# Mutating a nanobody against a protochlorophyllide reductase subunit B-like domain

The target was a light-independent protochlorophyllide reductase subunit B-like C-terminal domain-containing protein from Pseudomonadota, possibly a single domain of it.

Target sequence: MPEKQLETAGAEAGDTATLDAPTDAPTWTPDAEQELKKIPFFVRGKVKRNTERFAQARGDREITVETLYDAKAHYSA

The site was mostly helical, comprising target E35, K38, V47, T51, V65, E66 and L68 through A73, along with loop residues I39 and P40. The binder was a 117-residue nanobody, numbered here sequentially and not by an antibody scheme.

Starting binder: QVQLQESGGGLVQPGGSLRLSCAASGFTSSIVQMRWYRQAPGEEREFVAFIFRSSGRTNYADSVKGRFTISRDNGKNTLYLQMNSLKPEDTAVYFCVAFLRPFKESWGQGTQVTVSS

Structure prediction before any mutation:
Amino acid sequence: MPEKQLETAGAEAGDTATLDAPTDAPTWTPDAEQELKKIPFFVRGKVKRNTERFAQARGDREITVETLYDAKAHYSA
Amino acid sequence: QVQLQESGGGLVQPGGSLRLSCAASGFTSSIVQMRWYRQAPGEEREFVAFIFRSSGRTNYADSVKGRFTISRDNGKNTLYLQMNSLKPEDTAVYFCVAFLRPFKESWGQGTQVTVSS
């Protein structure tokens, strides 16, 4: 069952994601964590968030080094 | 740094085949994934296929599935694209691309493929 609508008047976000989507936080493999740490500090947070969003949208349970570069391709193109 | 050199492009009739090659040199241990893109005149660049260096996992654009095959040699320093059942719509400059650690990429200069009736 999709989660109920939680939007309120005056709290409009440009975000189209539904709040009732299944929420499994994917697990980062040790190799993927190490790869993330090699990314420059100023962009690391954005890369992490984008990768997690991408993995969740695909239903991945794990974020591997391959997942990281799949997400790179998705958001760069 | 990694340098990429494409070869194997040319003129071919519809229904024909070509095999593109991409030789990688330099710091090739940094390569995570290799890709083919293509660009026709006046069009946006289009993804064609990729292969991961370690796992060998591949993916293809819907427009080329069943006709194109991406592969690599045992050393993983040469990338191939076997293109079968070629159509005029496949006419484009084909680019080899390497995704590199950490989070970088390198592009070849491209090789022209022309499919003419």
């Amino acid at each position: 069952m999709p989660e109920k609508q939680l939007e309120t008047a005056g709290a409009e976000a440009g975000d189209t994601a539904t709040l009732d989507a299944p929420t499994d936080a994917p697990t980062w493999t040790p190799d993927a964590e190490q790869e993330l740490k090699k990314i420059p500090f100023f962009v690391r947070g954005k890369v992490k968030r984008n990768t997690e969003r991408f993995a969740q949208a695909r239903g991945d349970r794990e974020i591997t080094v391959e997942t990281l570069y799949d997400a790179k391709a998705h958001y760069s193109a | 740094q990694v340098q990429l050199q494409e070869s194997g492009g040319g003129l071919v009739q519809p229904g024909g085949s070509l095999r593109l090659s991409c030789a990688a040199s330099g710091f090739t241990s940094s390569i995570v994934q290799m890709r083919w893109y293509r660009q026709a005149p006046g069009e946006e660049r289009e993804f064609v296929a990729f292969i991961f260096r370690s796992s060998g996992r591949t993916n293809y654009a819907d427009s080329v599935k069943g006709r194109f095959t991406i592969s690599r040699d045992n050393g993983k320093n040469t990338l191939y694209l076997q293109m079968n059942s070629l159509k005029p719509e496949d006419t484009a400059v084909y680019f080899c691309v390497a995704f590199l650690r950490p989070f970088k990429e390198s592009w070849g200069q491209g090789t022209q493929v022309t499919v003419s009736s």

All structures, and all verdicts on whether a mutation strengthened, weakened or maintained binding, came from computation and not from measurement.

## R57F and F99L

Binder R57, in CDR2, formed salt bridges with target E66 and D70 near the like-charged target R58. Binder F99, in CDR3, rested against target Y69, K72 and A73. Mutating them to phenylalanine and leucine, respectively, was predicted to be very harmful.

The candidate had no reliable binding pose. Lost charge pairing, lost aromatic surface or both could have been responsible.

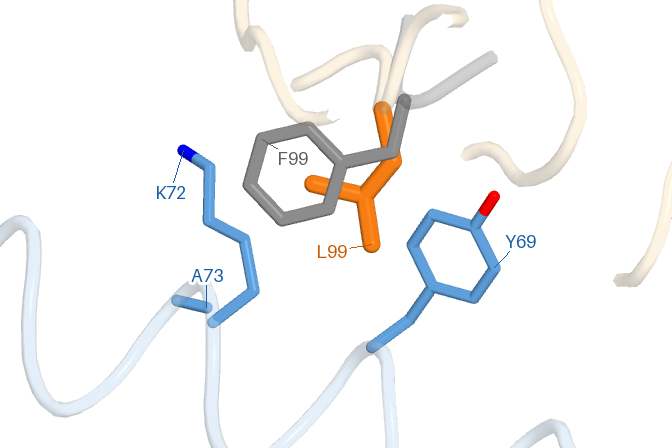
F99L is shown with target Y69, K72 and A73, with the old side chain gray, the new one orange and target residues blue. Only one of the repeated predictions is pictured each time, with dashes for its possible hydrogen bonds; a bond that most other predictions lack is treated as absent in the text.

## V32L and F103Y

Binder V32, in CDR1, touched target Y69, while F103, in CDR3, lay among target I39, V47, L68, Y69 and K72. The candidate that enlarged both badly underperformed the starting design in silico.

It could not be placed with confidence. Crowding near target Y69 was one possibility, but neither mutation could be blamed individually.

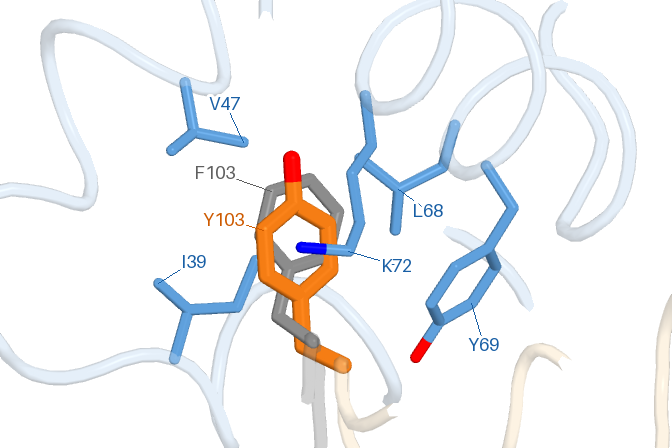
F103Y is shown among target I39, V47, L68, Y69 and K72.

## R57K

Lysine kept the positive charge with which binder R57 paired with target E66 and D70. The mutation was predicted to be strongly harmful.

No dependable pose emerged. Charge alone was apparently insufficient, perhaps because arginine's broad guanidinium group can span neighboring carboxylates more readily than lysine's amine.

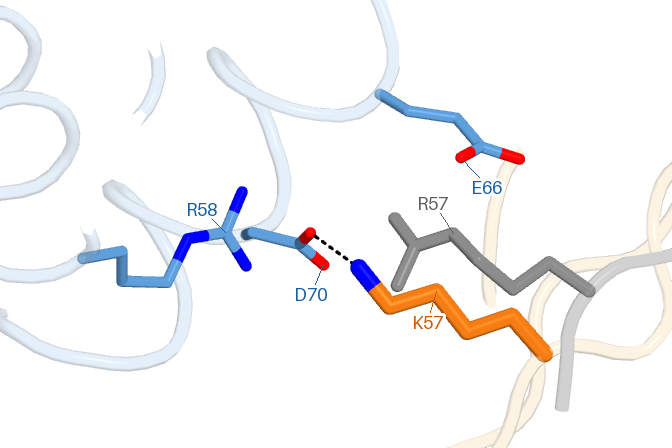
R57K appears beside target R58, E66 and D70.

## E105L

Binder E105, in CDR3, formed a salt bridge with target K72. With leucine there, the candidate underperformed the running best in silico.

Its placement was uncertain, but leucine cannot pair with a lysine's charge, which probably explained the cost.

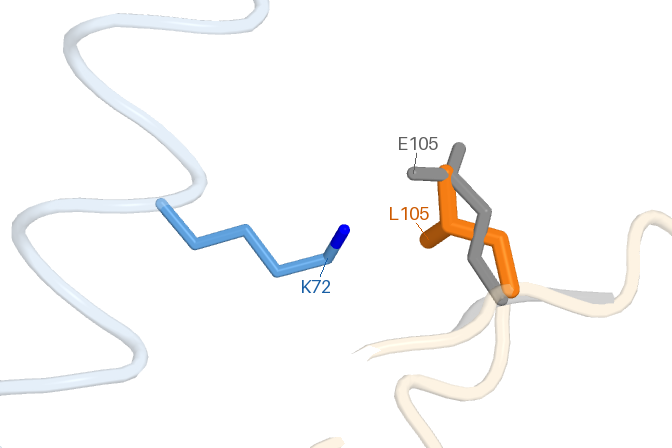
E105L is laid onto the earlier design's pose beside target K72.

## F52H and P102G

Binder F52, in CDR2, lay against target E66 and D70, and P102, in CDR3, against target K38. Introducing histidine and glycine together was predicted to be very harmful.

The model gave no trustworthy arrangement of the complex, and the effect of the smaller ring could not be separated from that of the freer backbone.

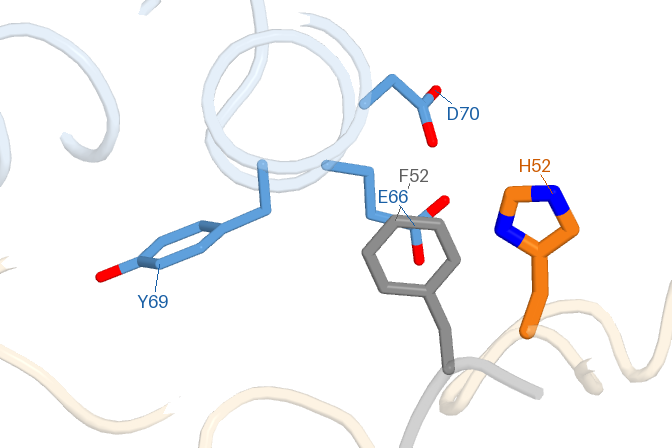
F52H is laid onto the earlier design's pose near target E66, Y69 and D70.

## F52Y

This mutation added a hydroxyl to the binder ring that rested on target E66 and D70. The candidate outperformed the starting design in silico by a wide margin and became the running best.

Y52 hydrogen-bonded to the backbone of target E66 and D70 and to the D70 side chain, and its ring also contacted target Y69. The hydroxyl probably satisfied polar groups on this helix while preserving the aromatic packing.

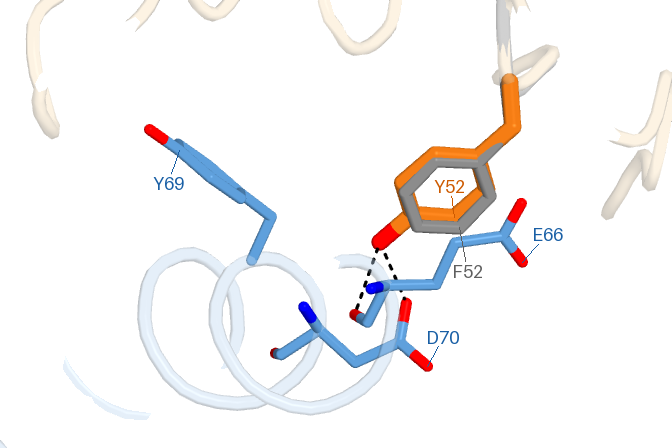
F52Y is shown against target E66, Y69 and D70.

## N59R

Binder N59, in CDR2, had no consistent contact with the target. Arginine in its place was predicted to be highly harmful.

R59 sat near target R58, another positive charge. Binder Q33 and R35 gained polar contacts with target D70, but binder Y52 lost its bonds to the target backbone and its contact with target Y69. Repulsion and a disturbed Y52 likely outweighed the gains.

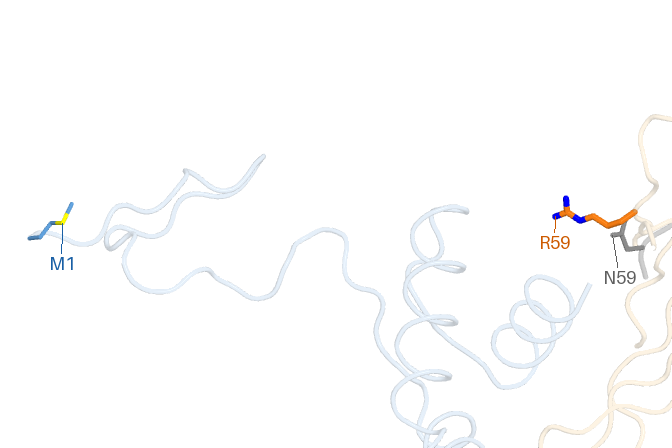
N59R is drawn with target M1.

## R35Y

Binder R35, in CDR1, only grazed target A73. The tyrosine candidate severely underperformed the running best in silico.

It had no convincing pose, and the faint original contact did not explain so large a loss.

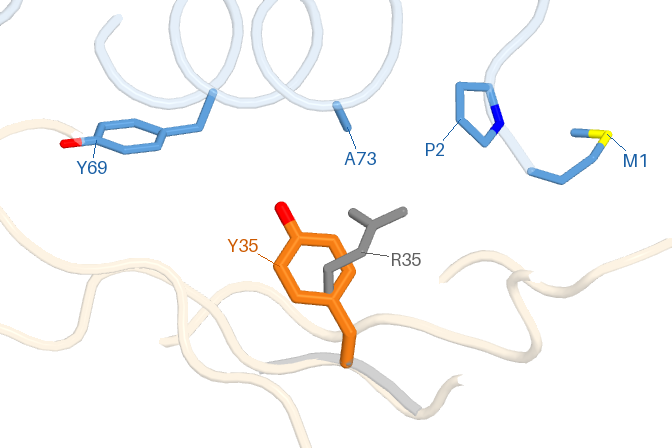
R35Y is laid onto the earlier design's pose with target M1, P2, Y69 and A73.

## Y52F and P102G

This candidate removed the hydroxyl through which binder Y52 bonded to target E66 and D70, along with the binder proline that touched target K38. The pair was predicted to be very harmful.

F52 kept the packing but none of the hydrogen bonds, while the G102 backbone bonded to target E35. Given the effect of F52Y alone, its reversal was the likely cause, and glycine's own contribution remained unclear.

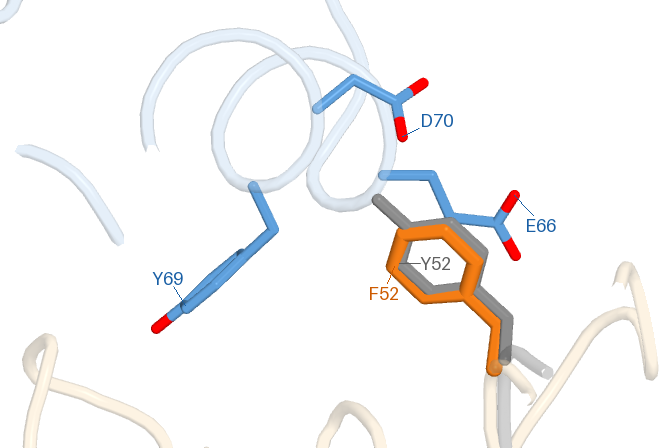
Y52F appears with target E66, Y69 and D70.

## L100P

Binder L100, in CDR3, hydrogen-bonded through its backbone to target Y69. With proline there, the candidate greatly underperformed in silico.

No pose could be trusted. Proline lacks an amide hydrogen and restricts backbone angles, so it may have disrupted the loop shape that met target Y69.

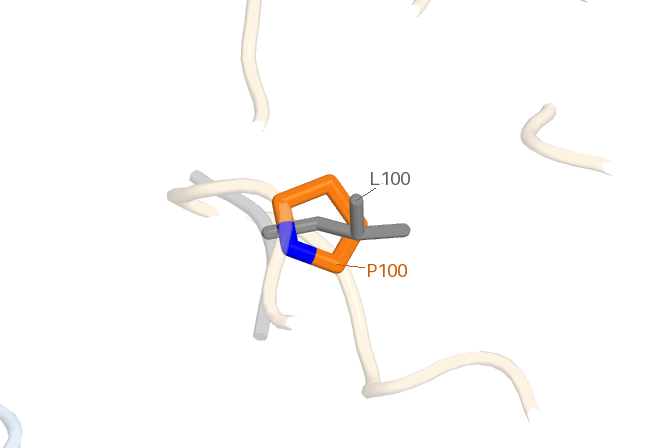
L100P is laid onto the earlier design's pose, with no target residue close enough to draw.

## F103Y

Binder F103 nestled among target I39, V47, L68, Y69 and K72, with its backbone bonded to Y69. Tyrosine, this time in the F52Y background, was predicted to be helpful and was carried forward.

Y103 retained those contacts and added hydrogen bonds with target K72, including one to its backbone. The largely nonpolar pocket seemed to offer a polar partner for the hydroxyl. The earlier loss with V32L therefore probably reflected that leucine or the absence of binder Y52.

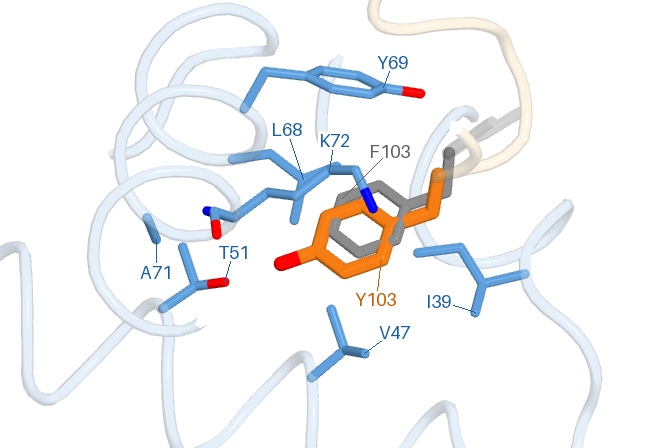
F103Y is shown among target I39, V47, T51, L68, Y69, A71 and K72.

## Y52H

Histidine replaced binder Y52, which contacted target E66, Y69 and D70 and bonded to the helix backbone. The candidate underperformed the running best in silico by a large margin.

H52 hydrogen-bonded to the side chains of target E66 and D70, but lost the backbone bonds and leaned only on E66. The shorter ring apparently could not match tyrosine's reach.

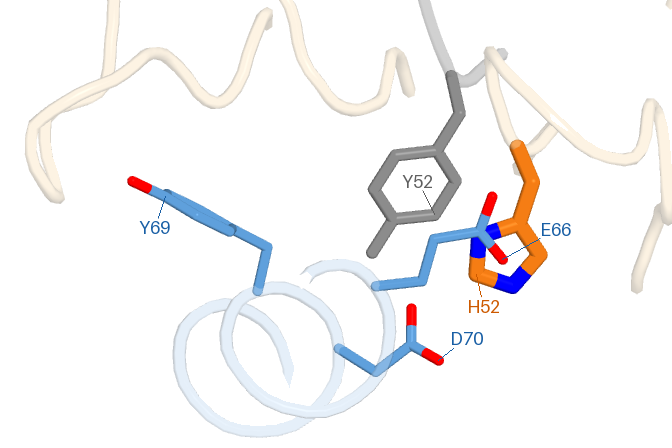
Y52H is drawn beside target E66, Y69 and D70.

## R101N

Binder R101, in CDR3, lay along target E35 and formed a salt bridge with it. Asparagine was predicted to be strongly harmful.

The binder shifted, with N101 touching target K38 and bonding through its backbone to target Y69. Binder F99 came away from target K72 and A73. This wider rearrangement may have mattered more than the missing charge.

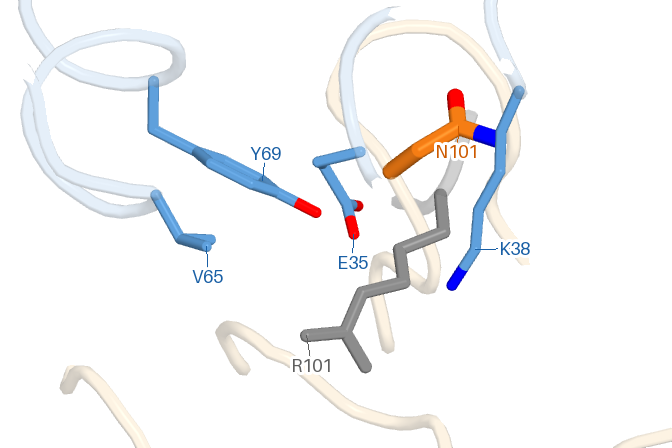
R101N appears with target E35, K38, V65 and Y69.

## R101T and P102G

Threonine replaced binder R101, the partner of target E35, and glycine replaced binder P102, which rested on target K38. The candidate outperformed the running best in silico, and both mutations were kept.

T101 stayed against target E35 without a salt bridge, and the G102 backbone hydrogen-bonded to target E35 and Y69. Binder E105 regained its salt bridge with target K72. Glycine's flexibility and free amide may have let the loop fit more closely, although the gain could be assigned only to the pair.

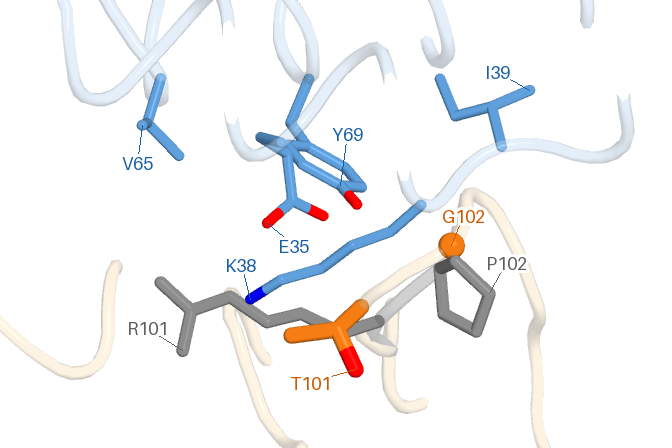
R101T and P102G are shown with target E35, K38, I39, V65 and Y69.

## S55R

Binder S55, in CDR2, hydrogen-bonded to target E66. Mutation to arginine was predicted to be harmful.

R55 formed a salt bridge with target E66 instead. Because binder R57 already paired with that glutamate, another long, flexible cation may have offered less than the compact serine.

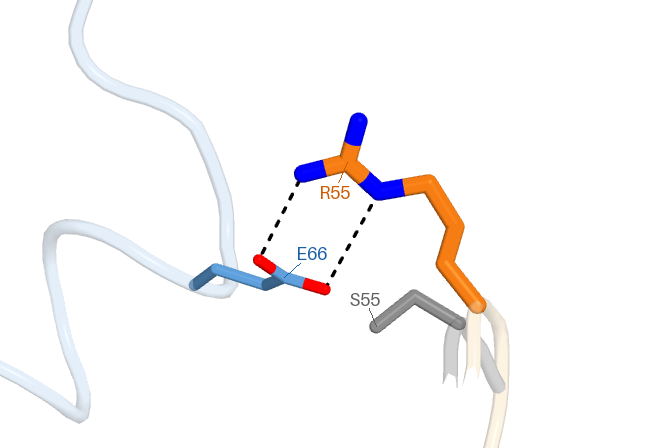
S55R is drawn next to target E66.

## F50L and T101A

Binder F50, in CDR2, brushed target D70, and binder T101 rested on target E35. Shrinking both gave a candidate that badly underperformed in silico.

L50 remained marginal, and A101 only skimmed target E35, K38 and Y69. Binder Y52 lost its bonds to the target backbone and its contact with target Y69, as it had with N59R. Either mutation could have unsettled the interface.

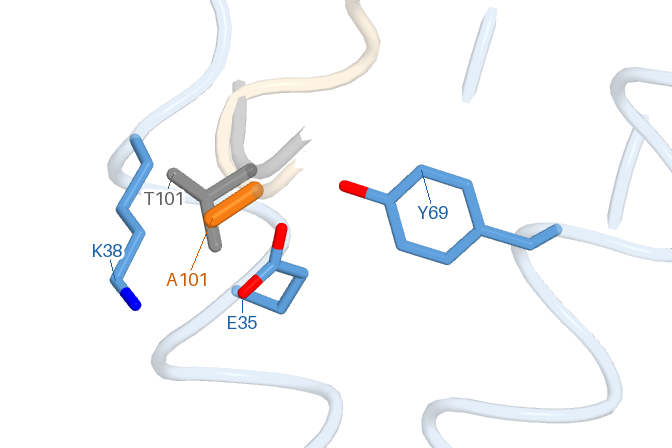
T101A appears near target E35, K38 and Y69.

## Y52W and F99D

Tryptophan replaced binder Y52, which bonded to target E66 and D70, and aspartate replaced binder F99, which covered target Y69, K72 and A73. The combination was predicted to be very harmful.

W52 reached target V65 and hydrogen-bonded to target E66, but lost D70 and the backbone bonds. D99 gained a salt bridge with target K72 while leaving A73. The new contacts apparently did not repay the losses, though each mutation's share was unknown.

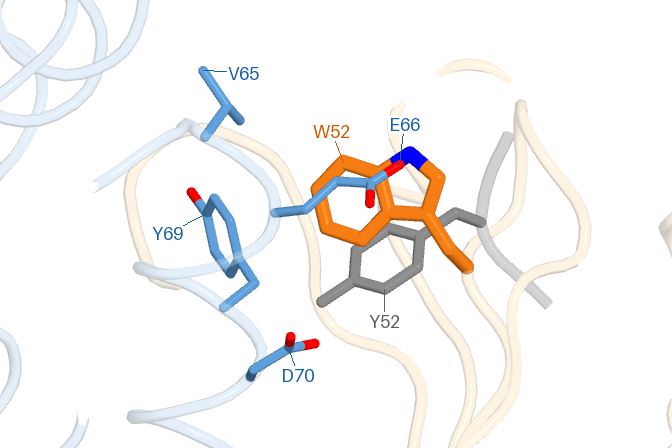
Y52W is shown with target V65, E66, Y69 and D70.

## F99Q

Glutamine replaced the binder ring lying across target Y69, K72 and A73. This candidate underperformed the running best in silico.

Q99 hydrogen-bonded to target K72 but no longer touched A73. Binder L100 and G102 lost their backbone bonds to target Y69, and binder T101 left target E35, suggesting that phenylalanine helped position the loop.

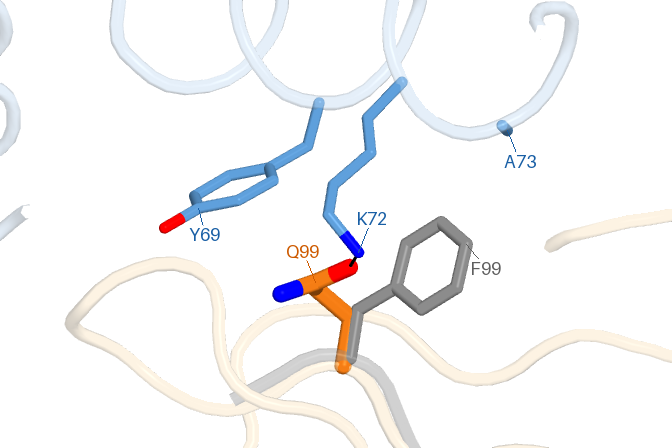
F99Q is drawn against target Y69, K72 and A73.

## The design with F52Y, R101T, P102G and F103Y

The overall best design carried these four mutations. It far outperformed the start in silico, and its interface was predicted with confidence.

Final binder: QVQLQESGGGLVQPGGSLRLSCAASGFTSSIVQMRWYRQAPGEEREFVAFIYRSSGRTNYADSVKGRFTISRDNGKNTLYLQMNSLKPEDTAVYFCVAFLTGYKESWGQGTQVTVSS

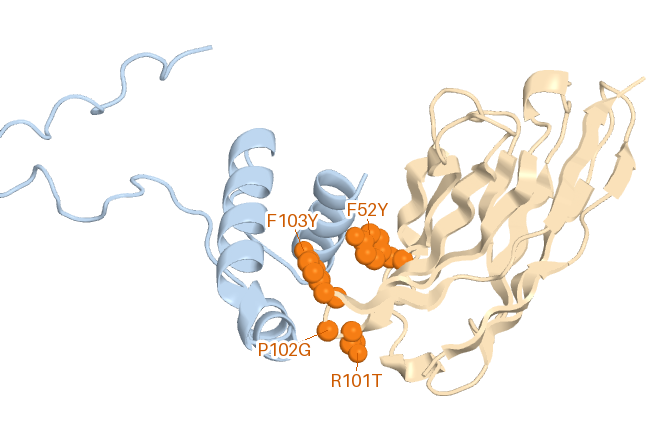
The whole final complex is shown with the target pale blue, the binder pale orange and the side chains that differ from the start as orange spheres.

At target E66 and D70, the predictions favored tyrosine at binder position 52, arginine at 57 and serine at 55. In the pocket lined by target I39, V47, L68, Y69 and K72, they favored tyrosine at binder position 103. Both tyrosines combined ring packing with hydrogen bonds to the target backbone.

Around target Y69, the preferred binder kept V32 and an aromatic F99, with the backbones of L100 and G102 available for hydrogen bonding. Binder T101, together with G102, suited target E35, and an acidic binder E105 suited target K72.

The predictions argued against phenylalanine or histidine at binder position 52, lysine at 57, a polar residue at 99, proline at 100, asparagine at 101 and leucine at 105. They also disfavored extra arginines at 55 or 59, and tyrosine at 35. New salt bridges did not rescue candidates in which the binder lost its position 52 bonds to the target backbone.